# A helical minibinder against a Eubacteriales PAS domain-containing protein

The starting design is a 65-residue minibinder that lays its third helix across a largely hydrophobic face of a PAS domain-containing protein from Eubacteriales.

Target sequence: MNDRLFCQIIDFFPYPIAIFTPQYNITLVNRAFETEIRRYALDPGNEAIRILLYKITDMQLATGVTRVFAGDTFFLEDLKNPFAMFSGITKQSATQPDRFHKAVIFPLSADNKRITHGVIVFMP

Starting binder: MLSEEELEEKYEIFAEFMGRERAAEFLSLYEEAVRRGDLEEAREISSFLTALAAALEAYRRRRRR

Modelled complex:
């Protein structure tokens, strides 16, 4: 996957996007995602962002990020604090209203043979 | 490779979410890759555009409920 190309593509999208591996490492994010994470994190210099499965309290979200690698797409609604699953998030902004209550999680194949990444798009 | 019809369909769904100008800019990255003859890059972009458009169409249907 050409990360520089995908960075350009997803930066045009106004809603947060994160692309993750089967090991739950975040390999790409767009500017909307970075903006949203800054509302929750105090350290903008985090080099590695991960999805921390043990922090996911919503069962549909947990199912989506795990089963996307089986090839399914998931449409999630009524999410509460969905950014809490990412590493480096503090509880300092827990009192702020959530901006994004919906998400779509879908698979991506960089080699056109196997699912190599999951994509999550957050929506209001 | 996306046909002209497929590009127009994706443009319409993207424009609904980001507006016409940004949707056109979004799709121009695919068109530039095709113009350069970079078939692998164009295939990667088209695969992502297709998946994202399908996801946005499904989200739009759920919003109508």
């Amino acid at each position: 996957m050409n990360d520089r190309l995908f960075c350009q593509i997803i930066d045009f999208f106004p809603y947060p996007i994160a692309i993750f591996t089967p090991q739950y490492n975040i390999t790409l994010v767009n500017r909307a995602f970075e903006t949203e994470i800054r509302r929750y994190a105090l350290d903008p210099g985090n080099e590695a962002i991960r999805i921390l499965l043990y922090k996911i309290t919503d069962m549909q979200l947990a199912t989506g990020v795990t089963r996307v690698f089986a090839g399914d797409t998931f449409f999630l609604e009524d999410l509460k604090n969905p950014f809490a699953m990412f590493s480096g998030i503090t509880k300092q902004s827990a009192t702020q209203p959530d901006r994004f209550h919906k998400a779509v999680i879908f698979p991506l194949s960089a080699d056109n043979k196997r699912i190599t990444h999951g994509v999550i798009v957050f929506m209001p | 490779m996306l046909s002209e019809e497929e590009l127009e369909e994706k443009y319409e769904i993207f424009a609904e979410f980001m507006g016409r100008e940004r949707a056109a800019e979004f799709l121009s990255l695919y068109e530039e890759a095709v113009r350069r003859g970079d078939l692998e890059e164009a295939r990667e972009i088209s695969s992502f555009l297709t998946a994202l458009a399908a996801a946005l169409e499904a989200y739009r249907r759920r919003r109508r409920r």

Binder helix 3 runs from the target's N-terminal helix onto its strands, with F48 lodged between the two. Binder helix 2 lies along target Q8, I9 and F12, and helix 1 reaches target F13 and P14. All structures and binding effects here come from computation, not experiment. Each design is compared with the parent sequence, the best one up to that point.

## Helix 3 and the target's strands

L56K with Y59E is predicted to diminish binding. In the parent sequence, L56 touches target F13, and Y59 lies against target K102, V104 and M123. The variant cannot be placed reliably. Charges may suit this mostly nonpolar surface poorly, but the two mutations cannot be separated.

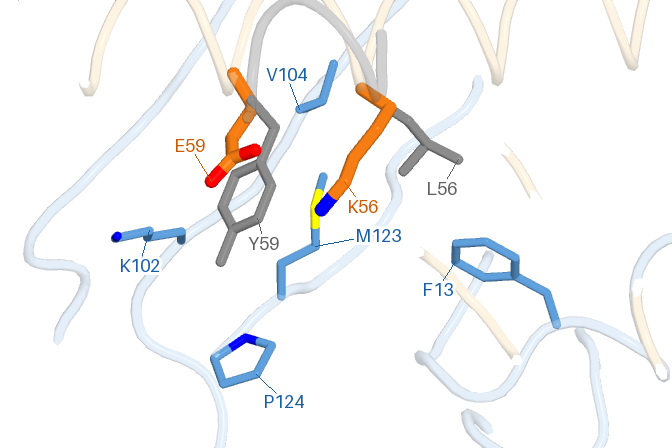
L56K and Y59E laid onto the earlier pose near target F13, K102, V104 and M123, with old side chains gray, new ones orange and target residues blue. The close-ups each come from a single predicted structure, whose polar contacts are dashed; the text counts only contacts that most of the models share.

Pairing F48M with A55L is predicted to be damaging. F48 sits among target F6, I9, I10, L108 and V119, while A55 faces target V104 and F106. No dependable binding mode emerges, so either the lost ring or the added bulk could be responsible.

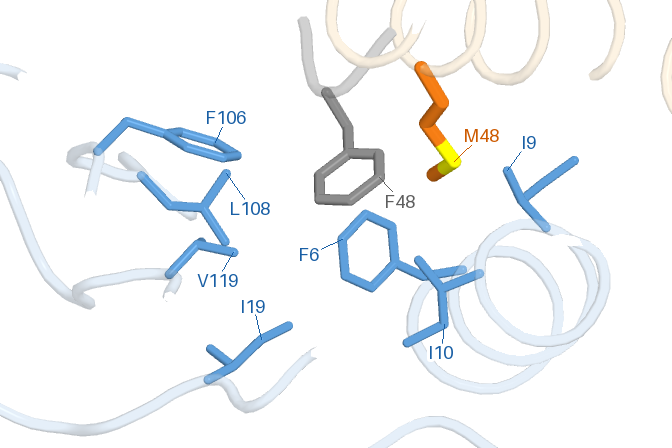
F48M among target F6, I9, I10, L108 and V119.

F48W is predicted to diminish binding, again leaving the complex uncertain. Tryptophan keeps the aromatic character, but its larger ring may not fit the hydrophobic pocket that holds phenylalanine.

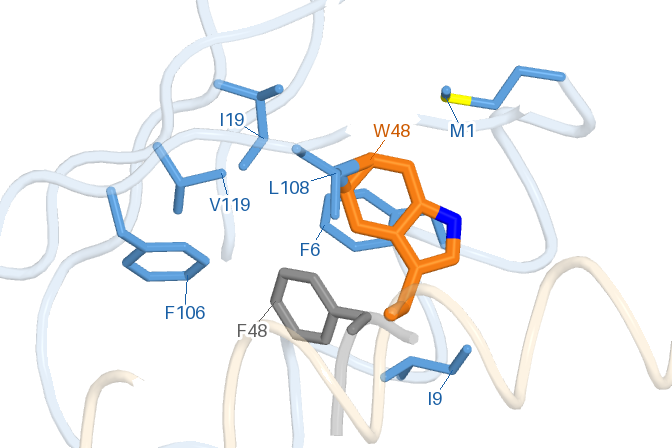
F48W near target F6, I9, L108 and V119.

Y59V is predicted to be tolerated, with little change. Valine keeps target V104 and trades K102 and M123 for F75, while binder R22 and F26 pick up target P14 and F13. The new contacts may offset the old. The parent sequence stays.

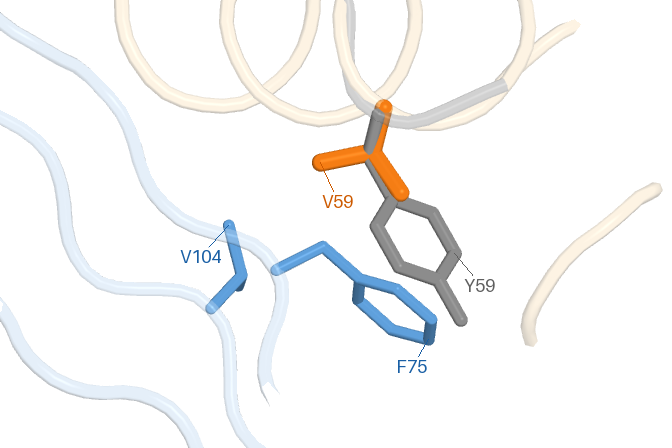
Y59V beside target F75 and V104, with the old binder laid onto the new pose.

## Helix 2 and the target's N-terminal helix

F26A is predicted to boost binding greatly. Phenylalanine touches target I9 and F12, whereas alanine here touches only F12. Binder M18 and R22 now reach F12 too, L29 exchanges it for target L5, and F48 loses target V119. Removing the ring may let the helices settle together more comfortably. This design becomes the parent sequence.

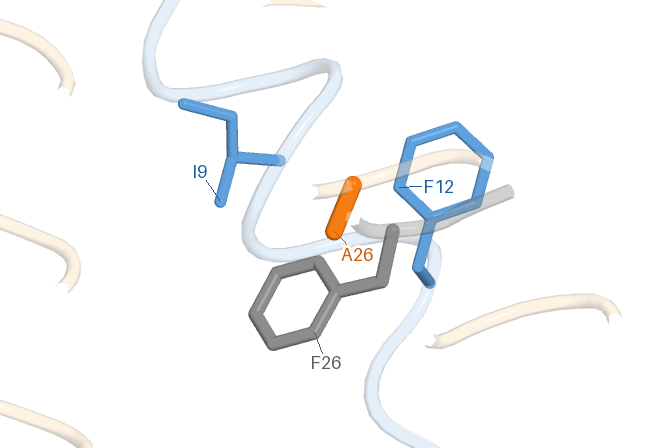
F26A next to target I9 and F12.

## The far end and middle of helix 3

R62K is predicted to be damaging. Both side chains touch target F75, and binder Y59 gains target V104, so the contacts do not explain the decline.

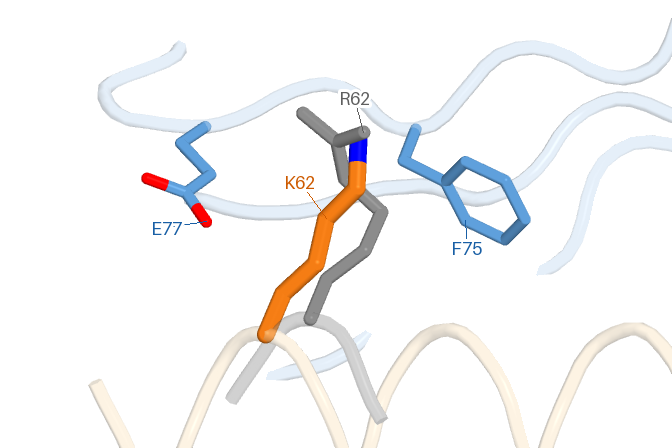
R62K near target F75 and E77.

F48M alone is predicted to diminish binding sharply. Methionine keeps target F6, I9 and L108 but loses I10, and binder L29 comes away from target L5. A flexible chain probably fills this pocket less well than a flat ring.

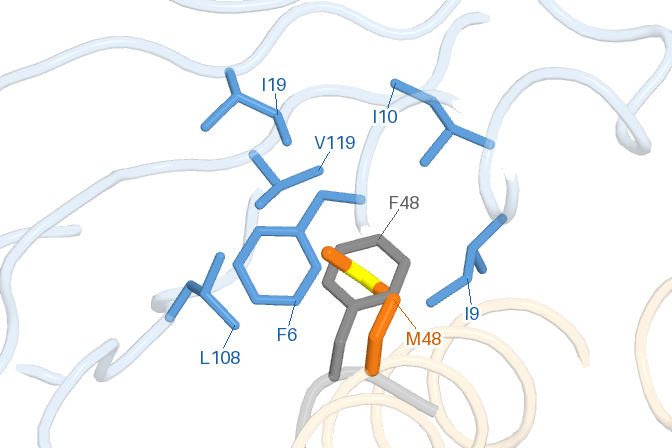
F48M with target F6, I9, I10 and L108.

F48A is predicted to be severely damaging. The side chain that spans target F6, I9, I10 and L108 shrinks to a methyl group, and the binder's placement becomes unclear. With tryptophan and methionine also faring worse, the pocket appears to favor phenylalanine's particular size and shape.

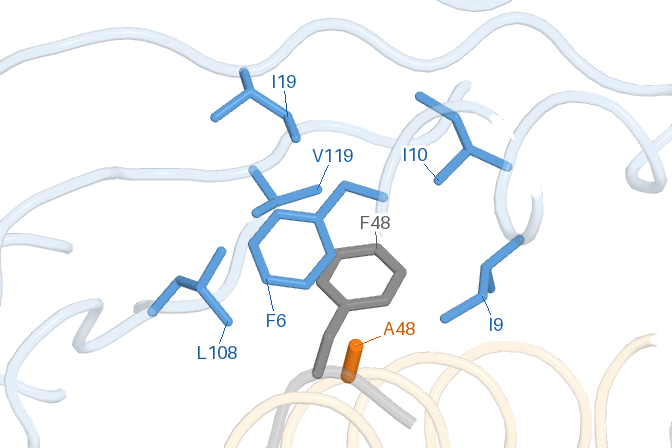
F48A amid target F6, I9, I10 and L108.

## Around target F12 and F13

R22Y is predicted to diminish binding substantially. Arginine lies against target F12, but tyrosine meets F13 instead. Binder M18 and A26 also lose F12, and binder F17 loses F13, suggesting that the ring unsettles the whole patch.

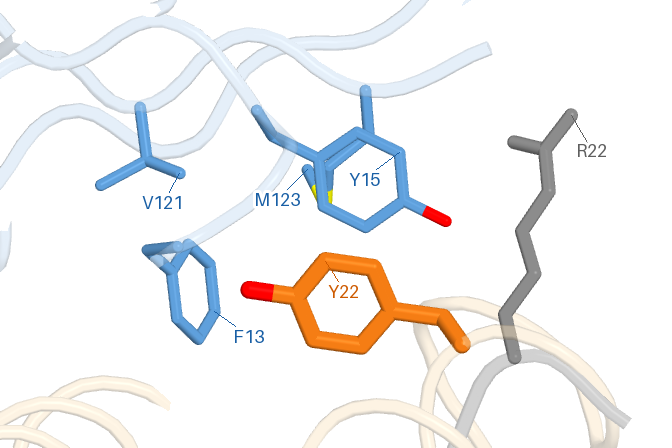
R22Y near target F13 and Y15, with the old binder laid onto the new pose.

F17E is predicted to be damaging. Binder F17 touches target F13, while glutamate contacts and hydrogen-bonds to target Y15. Binder F14 and L52 gain F13 as L56 loses it, and F48 trades target I9 for V119. The new bond apparently does not compensate for the lost aromatic contact and rearranged packing.

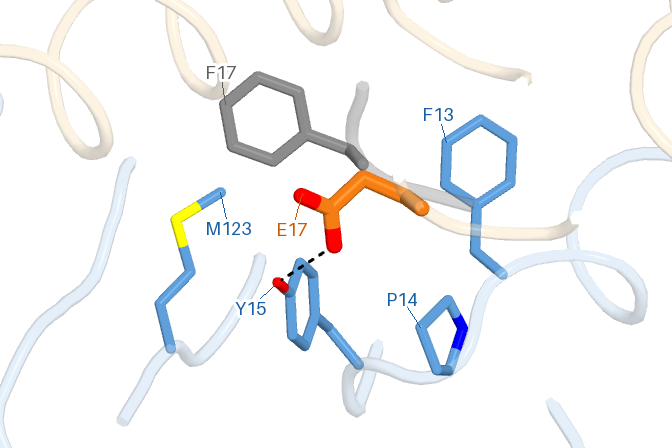
F17E beside target F13 and Y15.

## Helix 3, the strands and the S109–N112 loop

Together, S47N and A55V are predicted to be advantageous. Serine only grazes target S109 and N112, whereas the longer asparagine hydrogen-bonds to the S109 backbone and to N112. Valine keeps alanine's contact with target F106 and adds V104. Binder L29 loses target L5, and F48 loses I9. Either mutation could supply the gain, and both enter the parent sequence.

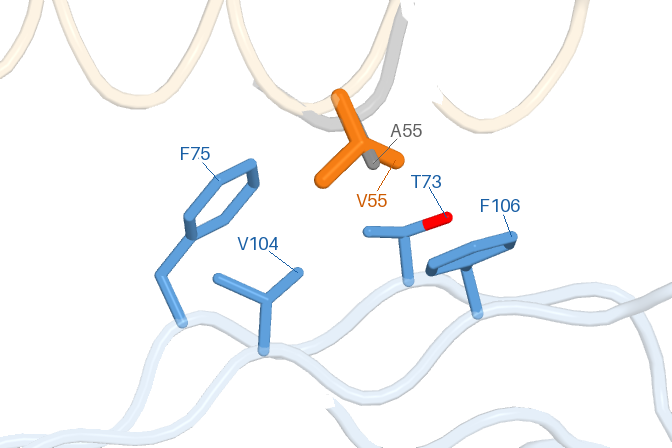
A55V facing target V104 and F106.

E44L is predicted to boost binding. Glutamate merely skims target M1, N2, F6 and A110, while leucine nestles against M1, F6, L108 and A110, a nonpolar patch that probably suits it better than a charge. Binder E32 and R36 gain target L5 and E41 gains D3, although Y59 loses F75. The mutation is carried forward.

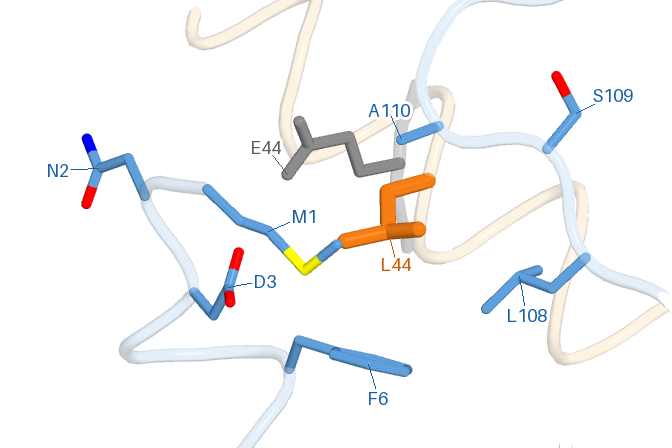
E44L among target M1, F6, L108 and A110.

## Along the target's N-terminal helix and the adjoining loop

R22V is predicted to be highly damaging. In the current parent sequence, R22 both touches target F12 and hydrogen-bonds to its backbone. Valine keeps the touch but cannot make that bond, and binder M18 loses F12, as it does with R22Y. Arginine's long reach and polar tip seem to hold this patch together.

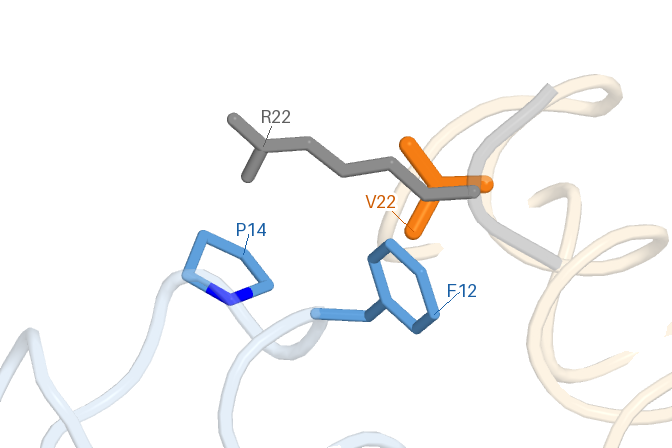
R22V near target F12 and P14.

E32Q is predicted to leave binding about the same. Either residue touches target L5, so the charge seems unimportant, although binder L44 loses target M1. The parent sequence keeps E32.

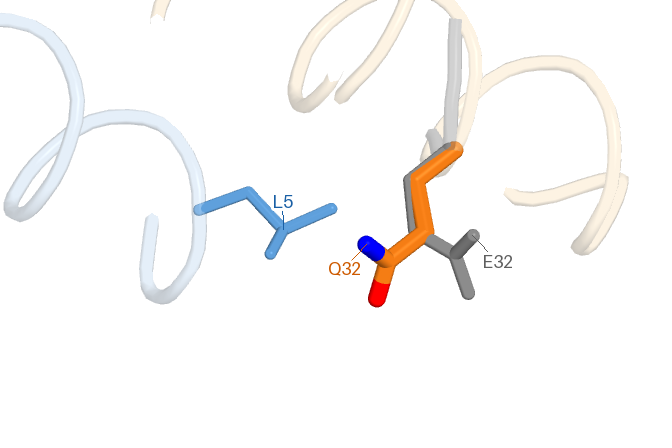
E32Q beside target L5.

The combination of R43Q and I45M is predicted to diminish binding. Glutamine keeps target N112 but loses the acidic D111, and methionine touches target L5, F6 and I9 just as isoleucine does. Binder L49 gains I9, while E41 loses its hydrogen bond to the target R4 backbone. This design alone cannot show which mutation is responsible.

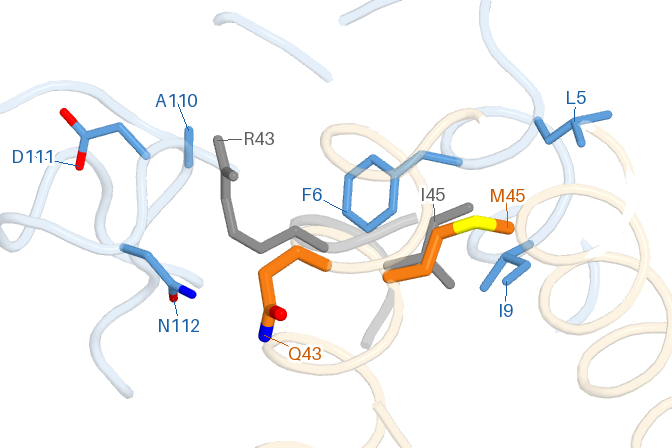
I45M and R43Q with target L5, F6, I9, D111 and N112.

A26V with A33W is predicted to be strongly damaging. A26, by now against target I9, gives way to a valine touching F12. A33 hardly reaches target L5, whereas tryptophan contacts N2 and L5. Binder E32 and R36 lose L5, and E41 swaps target D3 for N2. Added bulk at either position may push helix 2 out of place.

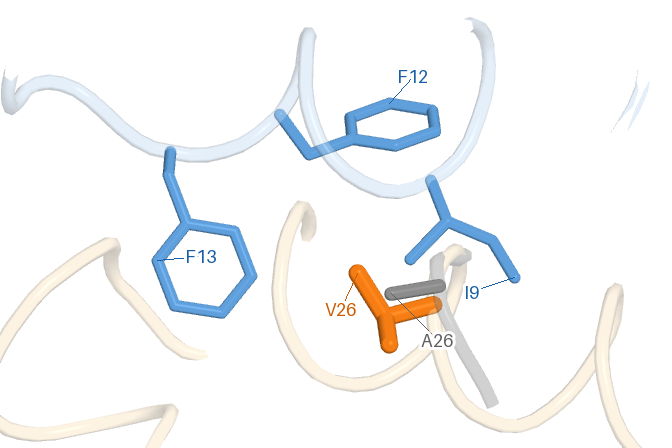
A26V near target I9, F12 and F13.

By itself, R43Q is predicted to be tolerated, with no clear change, and is not adopted. It again keeps target N112 and loses D111. That contact therefore looks dispensable, which points to I45M, or its pairing with R43Q, as the earlier liability.

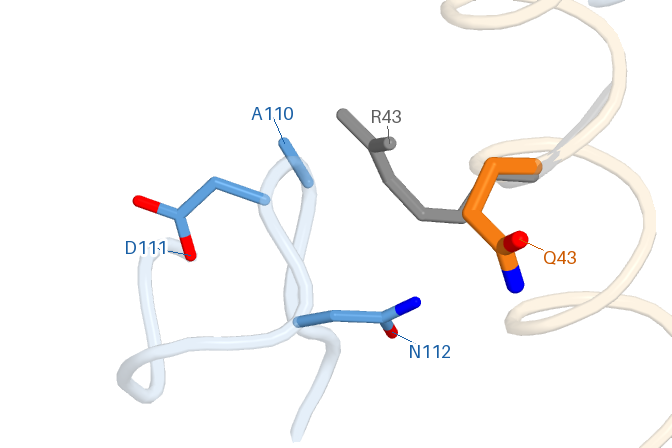
R43Q next to target A110, D111 and N112.

E41W is predicted to diminish binding greatly. Glutamate touches target D3 and L5 and hydrogen-bonds to the backbone of R4, L5 and F6, probably capping the free amide groups at the start of that helix. Tryptophan touches target N2, D3, L5 and F6 but makes none of these bonds. Binder E32, R43 and L44 lose target L5, D111 and M1 respectively, while Y59 regains F75.

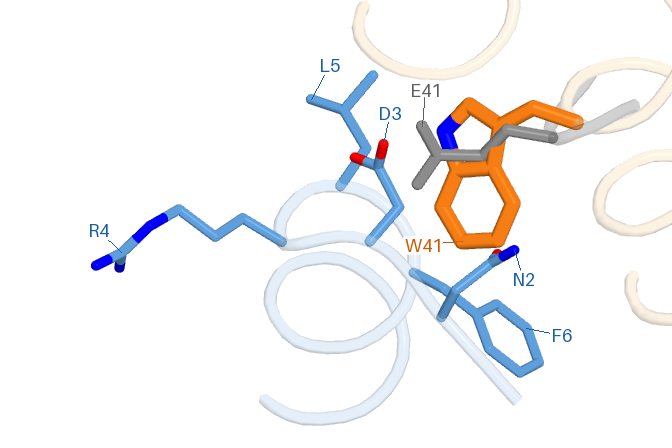
E41W against target N2, D3, R4, L5 and F6.

## What the target wants from a binder

The best design carries F26A, E44L, S47N and A55V. It is predicted to bind far better than the starting design, and its interface is modelled with confidence.

Final binder: MLSEEELEEKYEIFAEFMGRERAAEALSLYEEAVRRGDLEEARLISNFLTALAAVLEAYRRRRRR

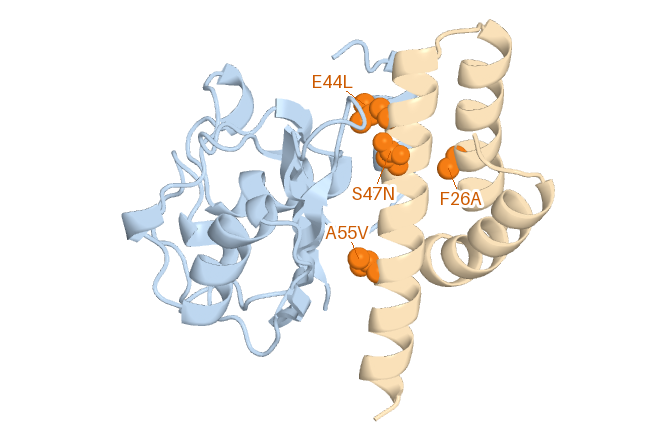
The final complex, with the target pale blue, the binder pale orange and side chains that differ from the start as orange spheres.

The predictions favor a closely fitted hydrophobic center on helix 3: phenylalanine at binder position 48, between target F6, I10, F106 and L108, with leucine at 44 and probably isoleucine at 45. On helix 2, they favor a small alanine at 26, facing target I9.

Around that center, they favor polar side chains that reach the target's backbone: E41 at the start of the N-terminal helix and R22 at target F12. N47 at the target's S109–N112 loop and V55 over its V104 and F106 are favored as a pair. Binder F17 and R62 are also preferred to the replacements tried, while positions 32 and 43 accept glutamine and 59 accepts valine.

The changes to avoid, by these predictions, are resizing F48, replacing E41 or R22 with hydrophobic or aromatic residues, enlarging 26 and 33 together, and putting charge at 17 or jointly at 56 and 59.